Biochemist: The target is a peptidase M1 leukotriene A4 hydrolase/aminopeptidase C-terminal domain-containing protein from Mesangiospermae, possibly just one domain: MQVTALDERYKLSESRDYEVKVAFLQLAIPTGCKCYFNEVEKCLKQVGRMKYLRPLYSSLAKCSSEEKMLAQRIFSEAQEFYHPIARSVAESILSKHS

The starting binder is an antibody Fv: VH: QVQLVQSGAEVKKPGSSVKVSCKASGGTEGISMISWVRQAPGQGLEWMGSIISEFDVINYAQKFQGRVTITADESTSTAYMELSSLRSEDTAVYYCARLDLDYNEHWGQGTLVTVSS VL: DIQMTQSPSSVSASVGDRVTITCRASQGSRRYYNWYQQKPGKAPKLLIYAIDRLQSGVPSRFSGSGSGTDFTLTISSLQPEDFATYYCQQDLSRWTFGQGTKVEIK

The two are predicted to dock like this:
């Protein structure tokens, strides 16, 4: 089942439960669908918890150069609002997959 | 209650190495950063490096790159800082500090390392 | 690398005085700035993090402010236990301390 069909049926990308939304977005990123980039950016800028930041940054960093560039831009804009530990872990993820 | 207990004072000769331990107790399991900071007599604070062992994230101050090695043993809740090629200007009190995800910060009691010929 | 410059290097003051210590960062308008207090023979103690957030258990006479590259620690009414050395610090992935400001009894 394609991730877009799953999302259309269950509205996972619109969930107010961040556990659900982040789990879905983590799976959607590798499919290359740009339709979720905006929602990924919103999550990374709205939540400061490493439990959510780490899987999203890892997914983006392992993808193509476009997803890697997106992750680096989001990080540069949001990093000062993260806890120092979360920021250091995210920075390390991006550095390892650059 | 989290407590950080460091290894005892050491006297070293120039050119040797020192390894200082920092054991956390009373603390929770959980993600934390251990940082190493030294202070020479009458001088200010100097950061040496930090480790987040759960994710293998290690950062070293440029001044100490190549001379310092920071490691951790999760089974004993102990972090280590090893400084090699010691010289007299490395005489200092060496501190460890632990920061957790709730911004709780605790410091060890300090370890005096004296380098003399 | 970021450099942190504190001024003054020392302050001679009396109990009840307002004390102001400033810190200038060589780079950035980031919020990763902290203040530490250290008494002789003791480990440093975190007072303020993220420019203006008071650490739990720190008296309200301590406050932080600043923006851009200029940051200030203020002690509104100096108490006997406040005679110490104070350090500003930037705590990105790399920590940088200022050189310290000693607050001494007049």
């Amino acid at each position: 089942m394609q991730v877009t069909a799953l999302d259309e049926r269950y509205k996972l990308s619109e969930s107010r439960d961040y556990e659900v939304k982040v789990a879905f977005l983590q799976l959607a990123i590798p499919t290359g669908c740009k339709c979720y980039f905006n929602e990924v950016e919103k999550c990374l800028k709205q939540v400061g918890r490493m439990k959510y930041l780490r899987p999203l940054y890892s997914s983006l960093a392992k993808c193509s150069s476009e997803e890697k560039m997106l992750a680096q831009r989001i990080f540069s804009e949001a990093q000062e609002f993260y806890h120092p530990i979360a920021r250091s872990v995210a920075e390390s993820i991006l550095s390892k997959h650059s | 209650q989290v407590q950080l207990v460091q290894s005892g004072a050491e006297v070293k000769k120039p050119g040797s190495s020192v390894k200082v331990s920092c054991k956390a107790s009373g603390g929770t399991e959980g993600i934390s950063m251990i940082s190493w900071v030294r202070q020479a007599p009458g001088q200010g604070l100097e950061w040496m490096g930090s480790i987040i062992s759960e994710f293998d994230v290690i950062n070293y101050a440029q001044k100490f790159q190549g001379r310092v090695t920071i490691t951790a043993d999760e089974s004993t809740s102990t972090a280590y800082m090893e400084l090699s090629s010691l010289r007299s200007e490395d005489t200092a009190v060496y501190y460890c500090a632990r920061l957790d995800l709730d911004y709780n910060e605790h410091w060890g009691q300090g370890t005096l390392v004296t380098v003399s010929s | 690398d970021i450099q942190m410059t504190q001024s003054p290097s020392s302050v001679s003051a009396s109990v009840g005085d307002r004390v102001t210590i400033t810190c200038r960062a060589s780079q950035g308008s980031r919020r990763y700035y902290n203040w530490y207090q250290q008494k002789p023979g003791k480990a440093p103690k975190l007072l303020i993090y993220a420019i203006d957030r008071l650490q739990s258990g720190v008296p309200s006479r301590f406050s932080g402010s600043g923006s851009g590259t200029d940051f200030t620690l203020t002690i509104s009414s100096l108490q006997p236990e406040d005679f110490a050395t104070y350090y500003c610090q930037q705590d990105l992935s790399r920590w940088t301390f200022g050189q310290g400001t000693k607050v001494e009894i007049k």

Where do they meet?

Structural biologist: All structures and outcomes here are computed predictions, with no binding measurements behind them. Numbering is sequential along each chain; HC and LC mark the binder's heavy and light chains, and unprefixed residues are the target's.

The site is mostly helical. HC I31 lies against M50, while HC M33, HC I52 and HC L101 surround I85. HC F55 and HC V57 meet V89 and its neighbours, CDR-H3 covers H83 and P84, and the light chain reaches the polar Q79, E80, R87 and E91.

Biochemist: What does HC I52F do?

Structural biologist: Predicted affinity decreases sharply. The CDR-H2 isoleucine rests against I85, and with phenylalanine the binder cannot be placed reliably. The larger ring may not fit there.

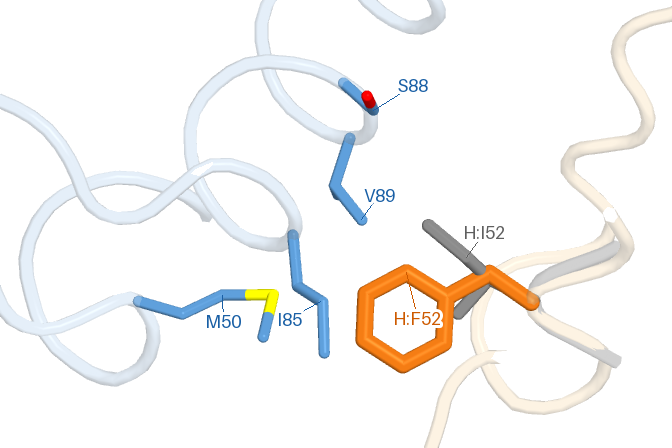
HC I52F is overlaid on the earlier pose near target M50, I85, S88 and V89, with the old side chain gray, the new one orange and target residues blue. Only one of the repeated predictions is pictured each time, with dashes for its possible hydrogen bonds; the text counts only contacts that most of the models share.

Biochemist: And HC I52Y?

Structural biologist: Computed binding again goes far down, with no dependable pose. Both aromatic replacements fare badly, suggesting that the space beside I85 suits a smaller, aliphatic side chain. Isoleucine stays.

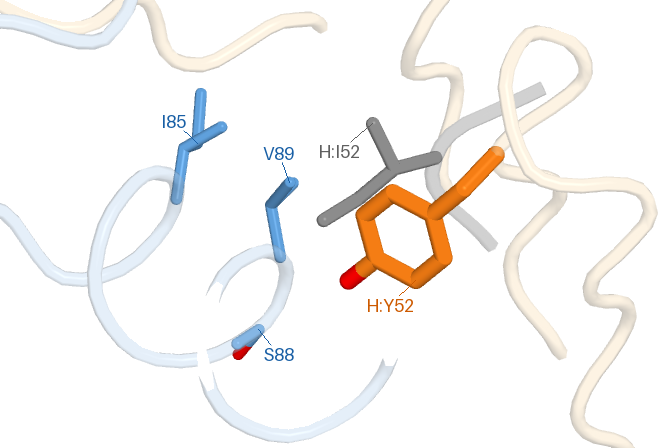
HC I52Y is shown with target I85, S88 and V89.

Biochemist: What about LC L92F?

Structural biologist: Predicted affinity is about the same, so the edit is dropped. The CDR-L3 leucine only grazes R87, whereas phenylalanine settles against Q79. Meanwhile LC S93 loses its hydrogen bond to E91, perhaps cancelling any gain.

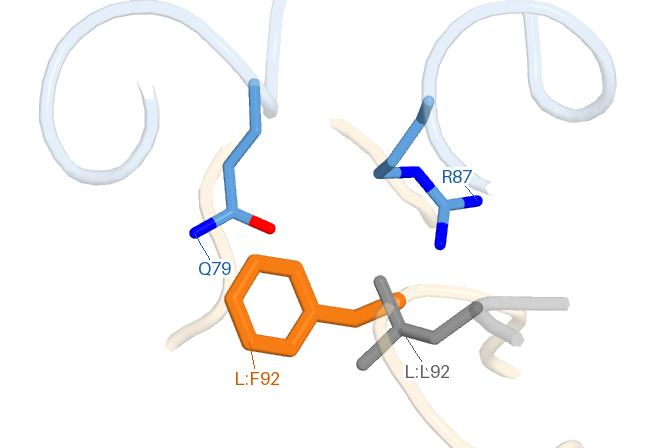
LC L92F appears beside target Q79 and R87.

Biochemist: How does HC I31L + HC S32F fare?

Structural biologist: The modelled interface deteriorates badly. In CDR-H1, HC I31 had contacted M50 and HC S32 had brushed I85; now the pose is uncertain. Replacing a small serine with a ring could cause crowding, but neither edit is tested alone.

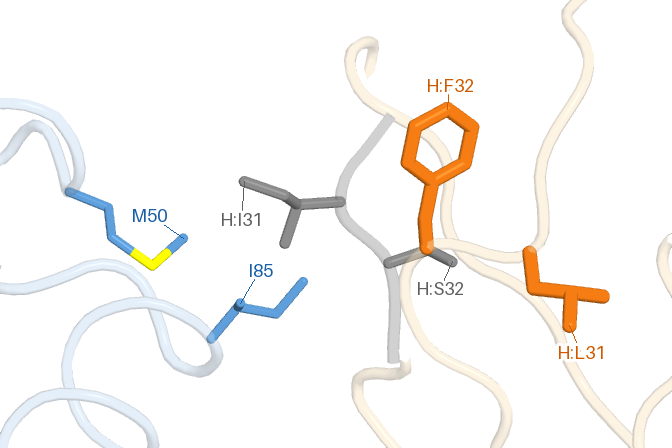
HC I31L + HC S32F is superimposed on the earlier pose, with target M50 and I85.

Biochemist: What happens with HC D56V?

Structural biologist: It is expected to reduce affinity. This CDR-H2 aspartate has no consistent target contact, yet valine leaves the binder without a reliable placement. The contacts don't explain why.

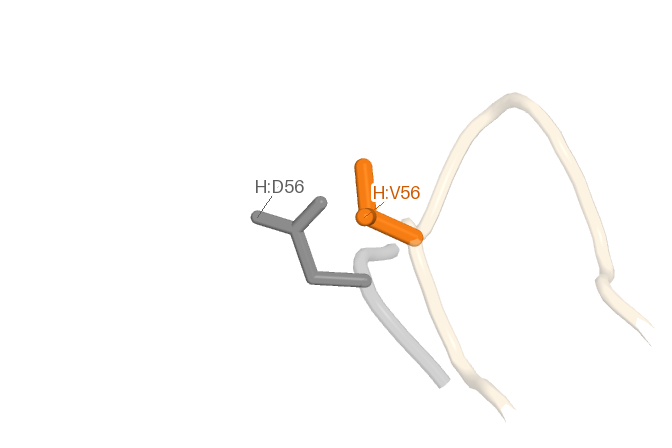
HC D56V is shown with no target residue close enough to draw.

Biochemist: And HC Y103W + LC Y32H?

Structural biologist: The modelled interface improves, making this the best design so far. In CDR-H3, tryptophan keeps tyrosine's contacts with H83 and P84 while offering a broader ring. In CDR-L1, tyrosine lay against Q79, E80 and R87; histidine stays against E80 and hydrogen-bonds to the backbones of Q79 and E80. Either edit could account for the gain, which comes despite losing the LC S93 hydrogen bond to E91.

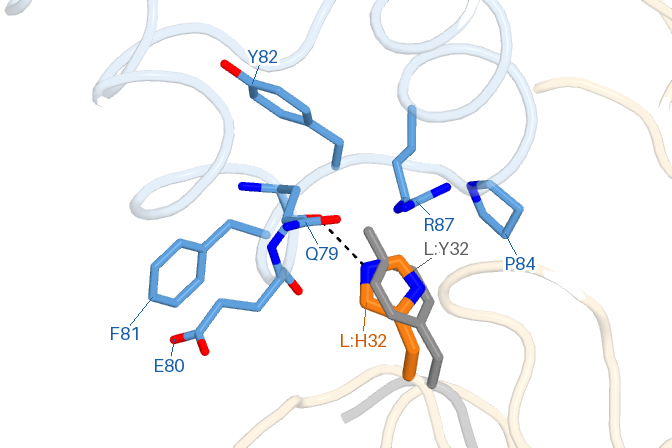
LC Y32H is shown among target Q79, E80, F81, Y82, P84 and R87.

Biochemist: On that background, what does HC F55Y do?

Structural biologist: Computed binding holds steady, and the edit is not kept. Both rings sit against M50, R54 and V89 from CDR-H2, so the added hydroxyl seems tolerated without contributing much.

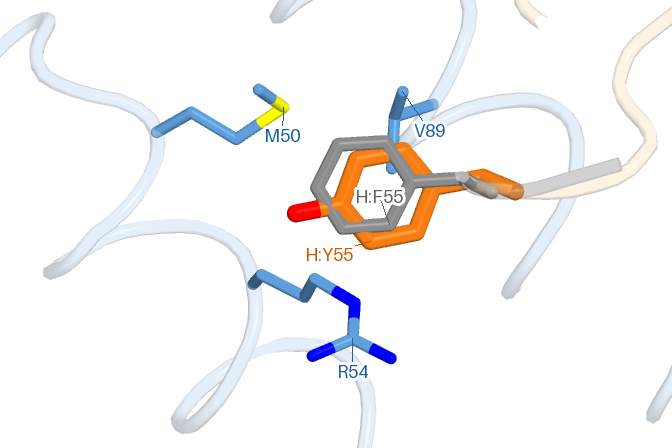
HC F55Y appears with target M50, R54 and V89.

Biochemist: What about HC M33E?

Structural biologist: Predicted affinity decreases. Glutamate still contacts I85 from CDR-H1, as methionine does, but a carboxylate beside that hydrophobic side chain may be costly to shield from water.

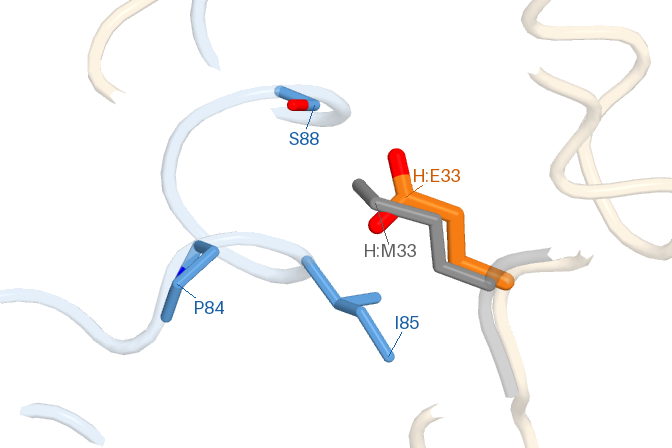
HC M33E is drawn with target P84, I85 and S88.

Biochemist: And LC S29I + LC L92E?

Structural biologist: Expected affinity hardly moves, so neither is retained. Isoleucine loses serine's faint contact with E80. LC L92 by now rests on Q79 and R87 with a backbone hydrogen bond to R87, and glutamate merely skims both. New contacts may compensate: LC R30 with Q79, LC R31 with E80, and LC H32 with R87.

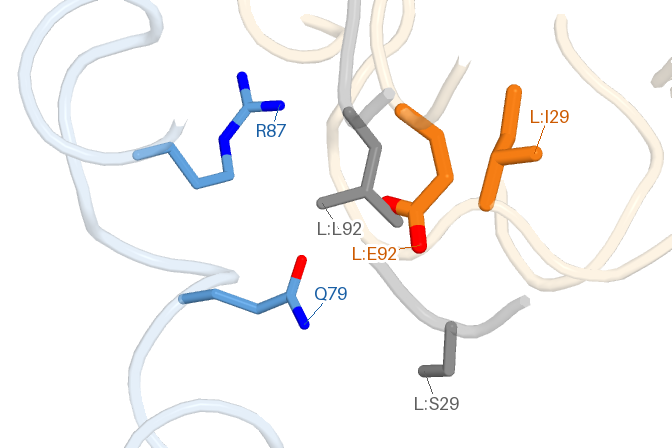
LC S29I + LC L92E is shown with target Q79 and R87.

Biochemist: How does HC L99Y turn out?

Structural biologist: Computed binding goes down steeply. The CDR-H3 leucine nestles against H83 and P84, while the tyrosine variant has no trustworthy pose. Its longer, rigid side chain probably needs more room.

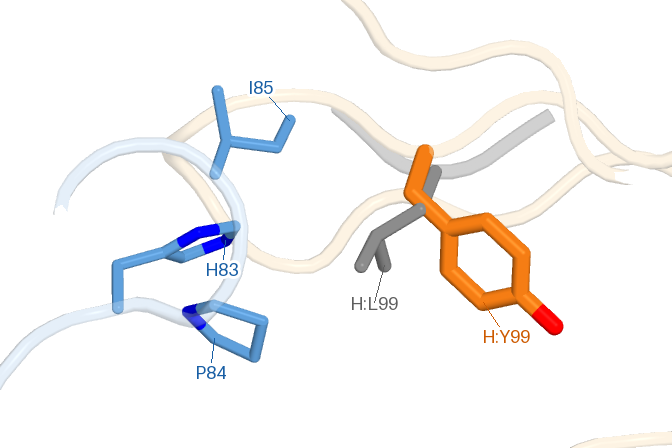
HC L99Y appears beside target H83, P84 and I85.

Biochemist: What does HC M33W give?

Structural biologist: It is expected to reduce affinity greatly. Methionine's contact with I85 gives way to an uncertain placement of the binder. A bulky indole may be unable to adapt as a flexible chain can.

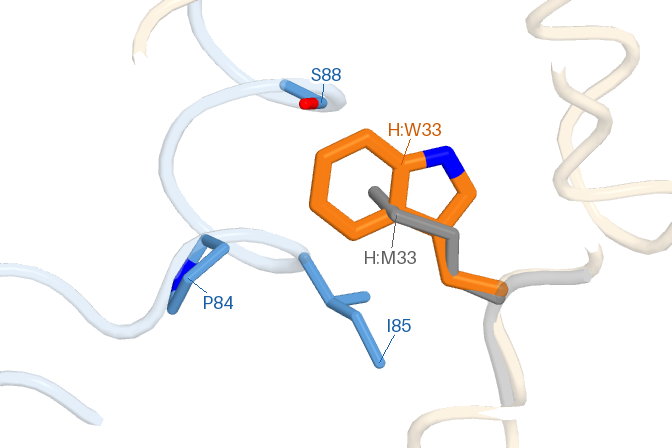
HC M33W is shown near target P84, I85 and S88.

Biochemist: And HC M33R?

Structural biologist: Predicted affinity increases, and arginine joins the best design so far. It contacts I85 just as methionine and glutamate do, so contacts alone don't explain the difference. Plausibly its flexible hydrocarbon stem covers I85 while holding the charge farther out than glutamate can, without tryptophan's rigid bulk.

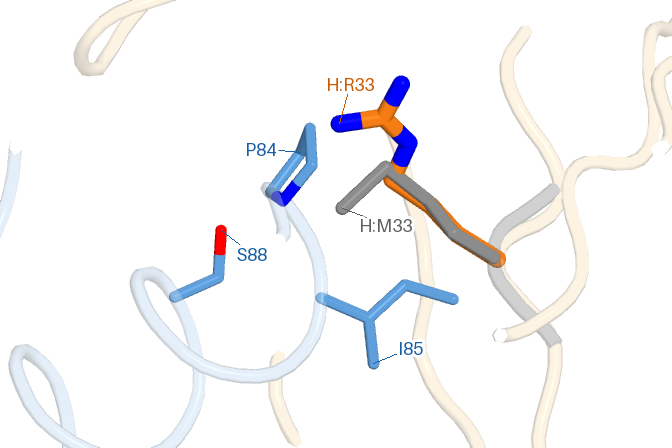
HC M33R is shown near target P84, I85 and S88.

Biochemist: What about LC R30Q + LC R31H?

Structural biologist: Computed binding is essentially unchanged, and both CDR-L1 arginines stay. Glutamine makes less contact with E80 than LC R30 does, while histidine preserves the LC R31 contact with F81. Neither arginine appears essential.

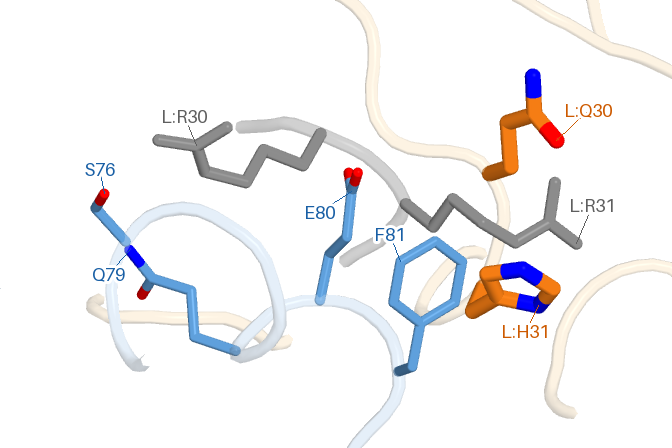
LC R30Q + LC R31H is drawn with target S76, Q79, E80 and F81.

Biochemist: What happens with HC E29P + HC S32V + HC F55Y + LC S93G?

Structural biologist: Together they are expected to enhance affinity, and all are carried forward. HC P29, like the glutamate, has no stable target contact, and HC V32 brushes I85 as serine did. HC Y55 keeps M50, R54 and V89, and made no difference alone earlier. Glycine shifts the glancing contacts of LC S93 from R87 and E91 to R87 and S88, while HC V57 loses S88. These contacts don't explain the gain. Proline and glycine might alter loop shape, but no single edit can be credited.

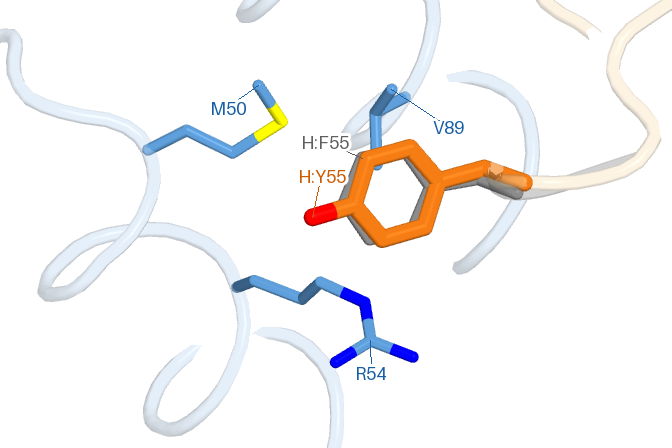
HC F55Y is shown against target M50, R54 and V89.

Biochemist: And HC D102S + HC N104R?

Structural biologist: Predicted affinity stays level, so the pair is left out. Neither CDR-H3 position steadily engages the target before or after, which may be why the charge change matters little. HC V57 regains its contact with S88.

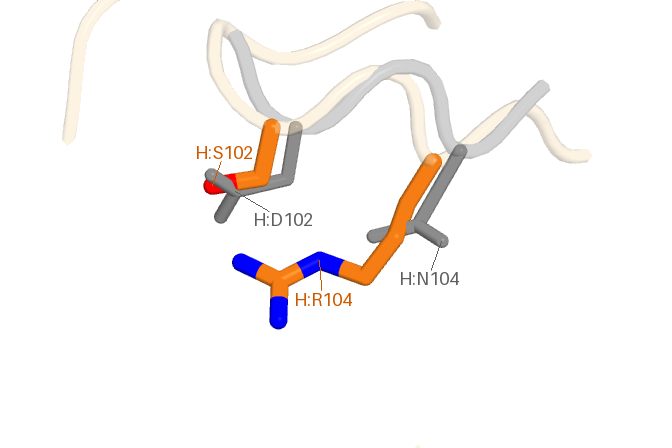
HC D102S + HC N104R appears with no target residue near enough to draw.

Biochemist: How about HC Y55G + HC L101Q + LC L92A + LC G93D?

Structural biologist: The modelled interface deteriorates. Glycine removes the ring that covered M50, R54 and V89. HC L101 sat against M50 and I85, whereas polar glutamine only skims those and H83. LC A92 loses the backbone hydrogen bond and most contact with R87, and LC D93 loses glycine's faint contacts. Elsewhere, HC I31 gains I85 as HC L99 loses it, and LC D91 gains a backbone hydrogen bond to R87. Reduced hydrophobic packing is a likely cause, though the edits cannot be separated.

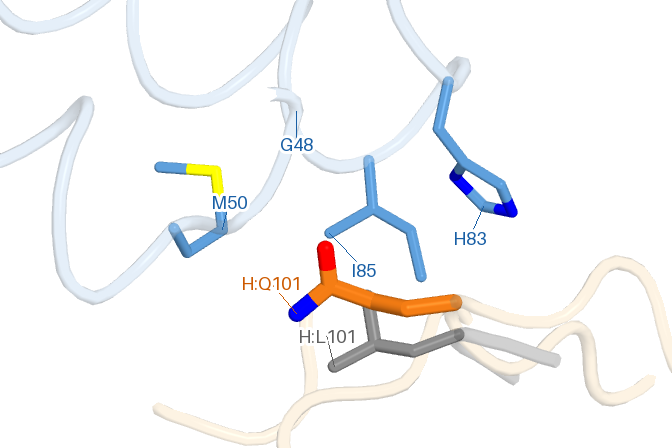
HC L101Q is shown with target G48, M50, H83 and I85.

Biochemist: Which design is best overall?

Structural biologist: The one carrying HC E29P + HC S32V + HC M33R + HC F55Y + HC Y103W + LC Y32H + LC S93G. Its predicted affinity is far above the starting design's, with moderate confidence in the modelled interface. Its sequence is: VH: QVQLVQSGAEVKKPGSSVKVSCKASGGTPGIVRISWVRQAPGQGLEWMGSIISEYDVINYAQKFQGRVTITADESTSTAYMELSSLRSEDTAVYYCARLDLDWNEHWGQGTLVTVSS VL: DIQMTQSPSSVSASVGDRVTITCRASQGSRRHYNWYQQKPGKAPKLLIYAIDRLQSGVPSRFSGSGSGTDFTLTISSLQPEDFATYYCQQDLGRWTFGQGTKVEIK

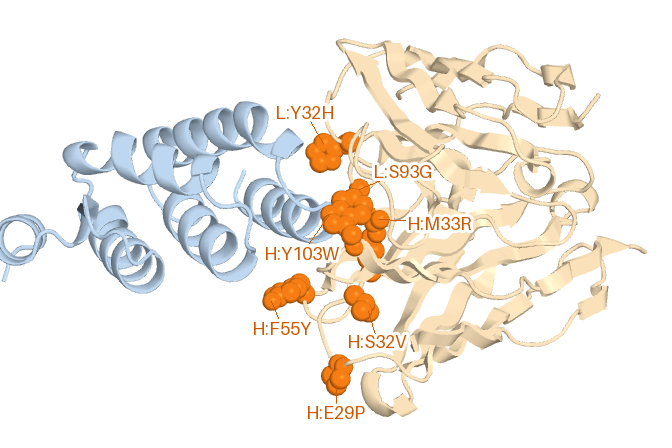
The whole final complex shows the target in pale blue and the binder in pale orange, with side chains that differ from the start as orange spheres.

Biochemist: So what does this target want from a binder?

Structural biologist: The predictions favor hydrophobic coverage of M50, P84, I85 and V89: aliphatic side chains at HC 31, 52, 57, 99 and 101, phenylalanine or tyrosine at HC 55, and a long, flexible residue at HC 33, where arginine does best. They also favor HC W103 over H83 and P84, paired with LC H32 hydrogen-bonding to the Q79 backbone. Backbone hydrogen bonds link HC D100 to H83 and LC L92 to R87, while the light chain's edge tolerates several substitutions.

They disfavor aromatic bulk at HC 33, 52 and 99, glutamate at HC 33, valine at HC 56, and trading several packing side chains for small or polar ones at once.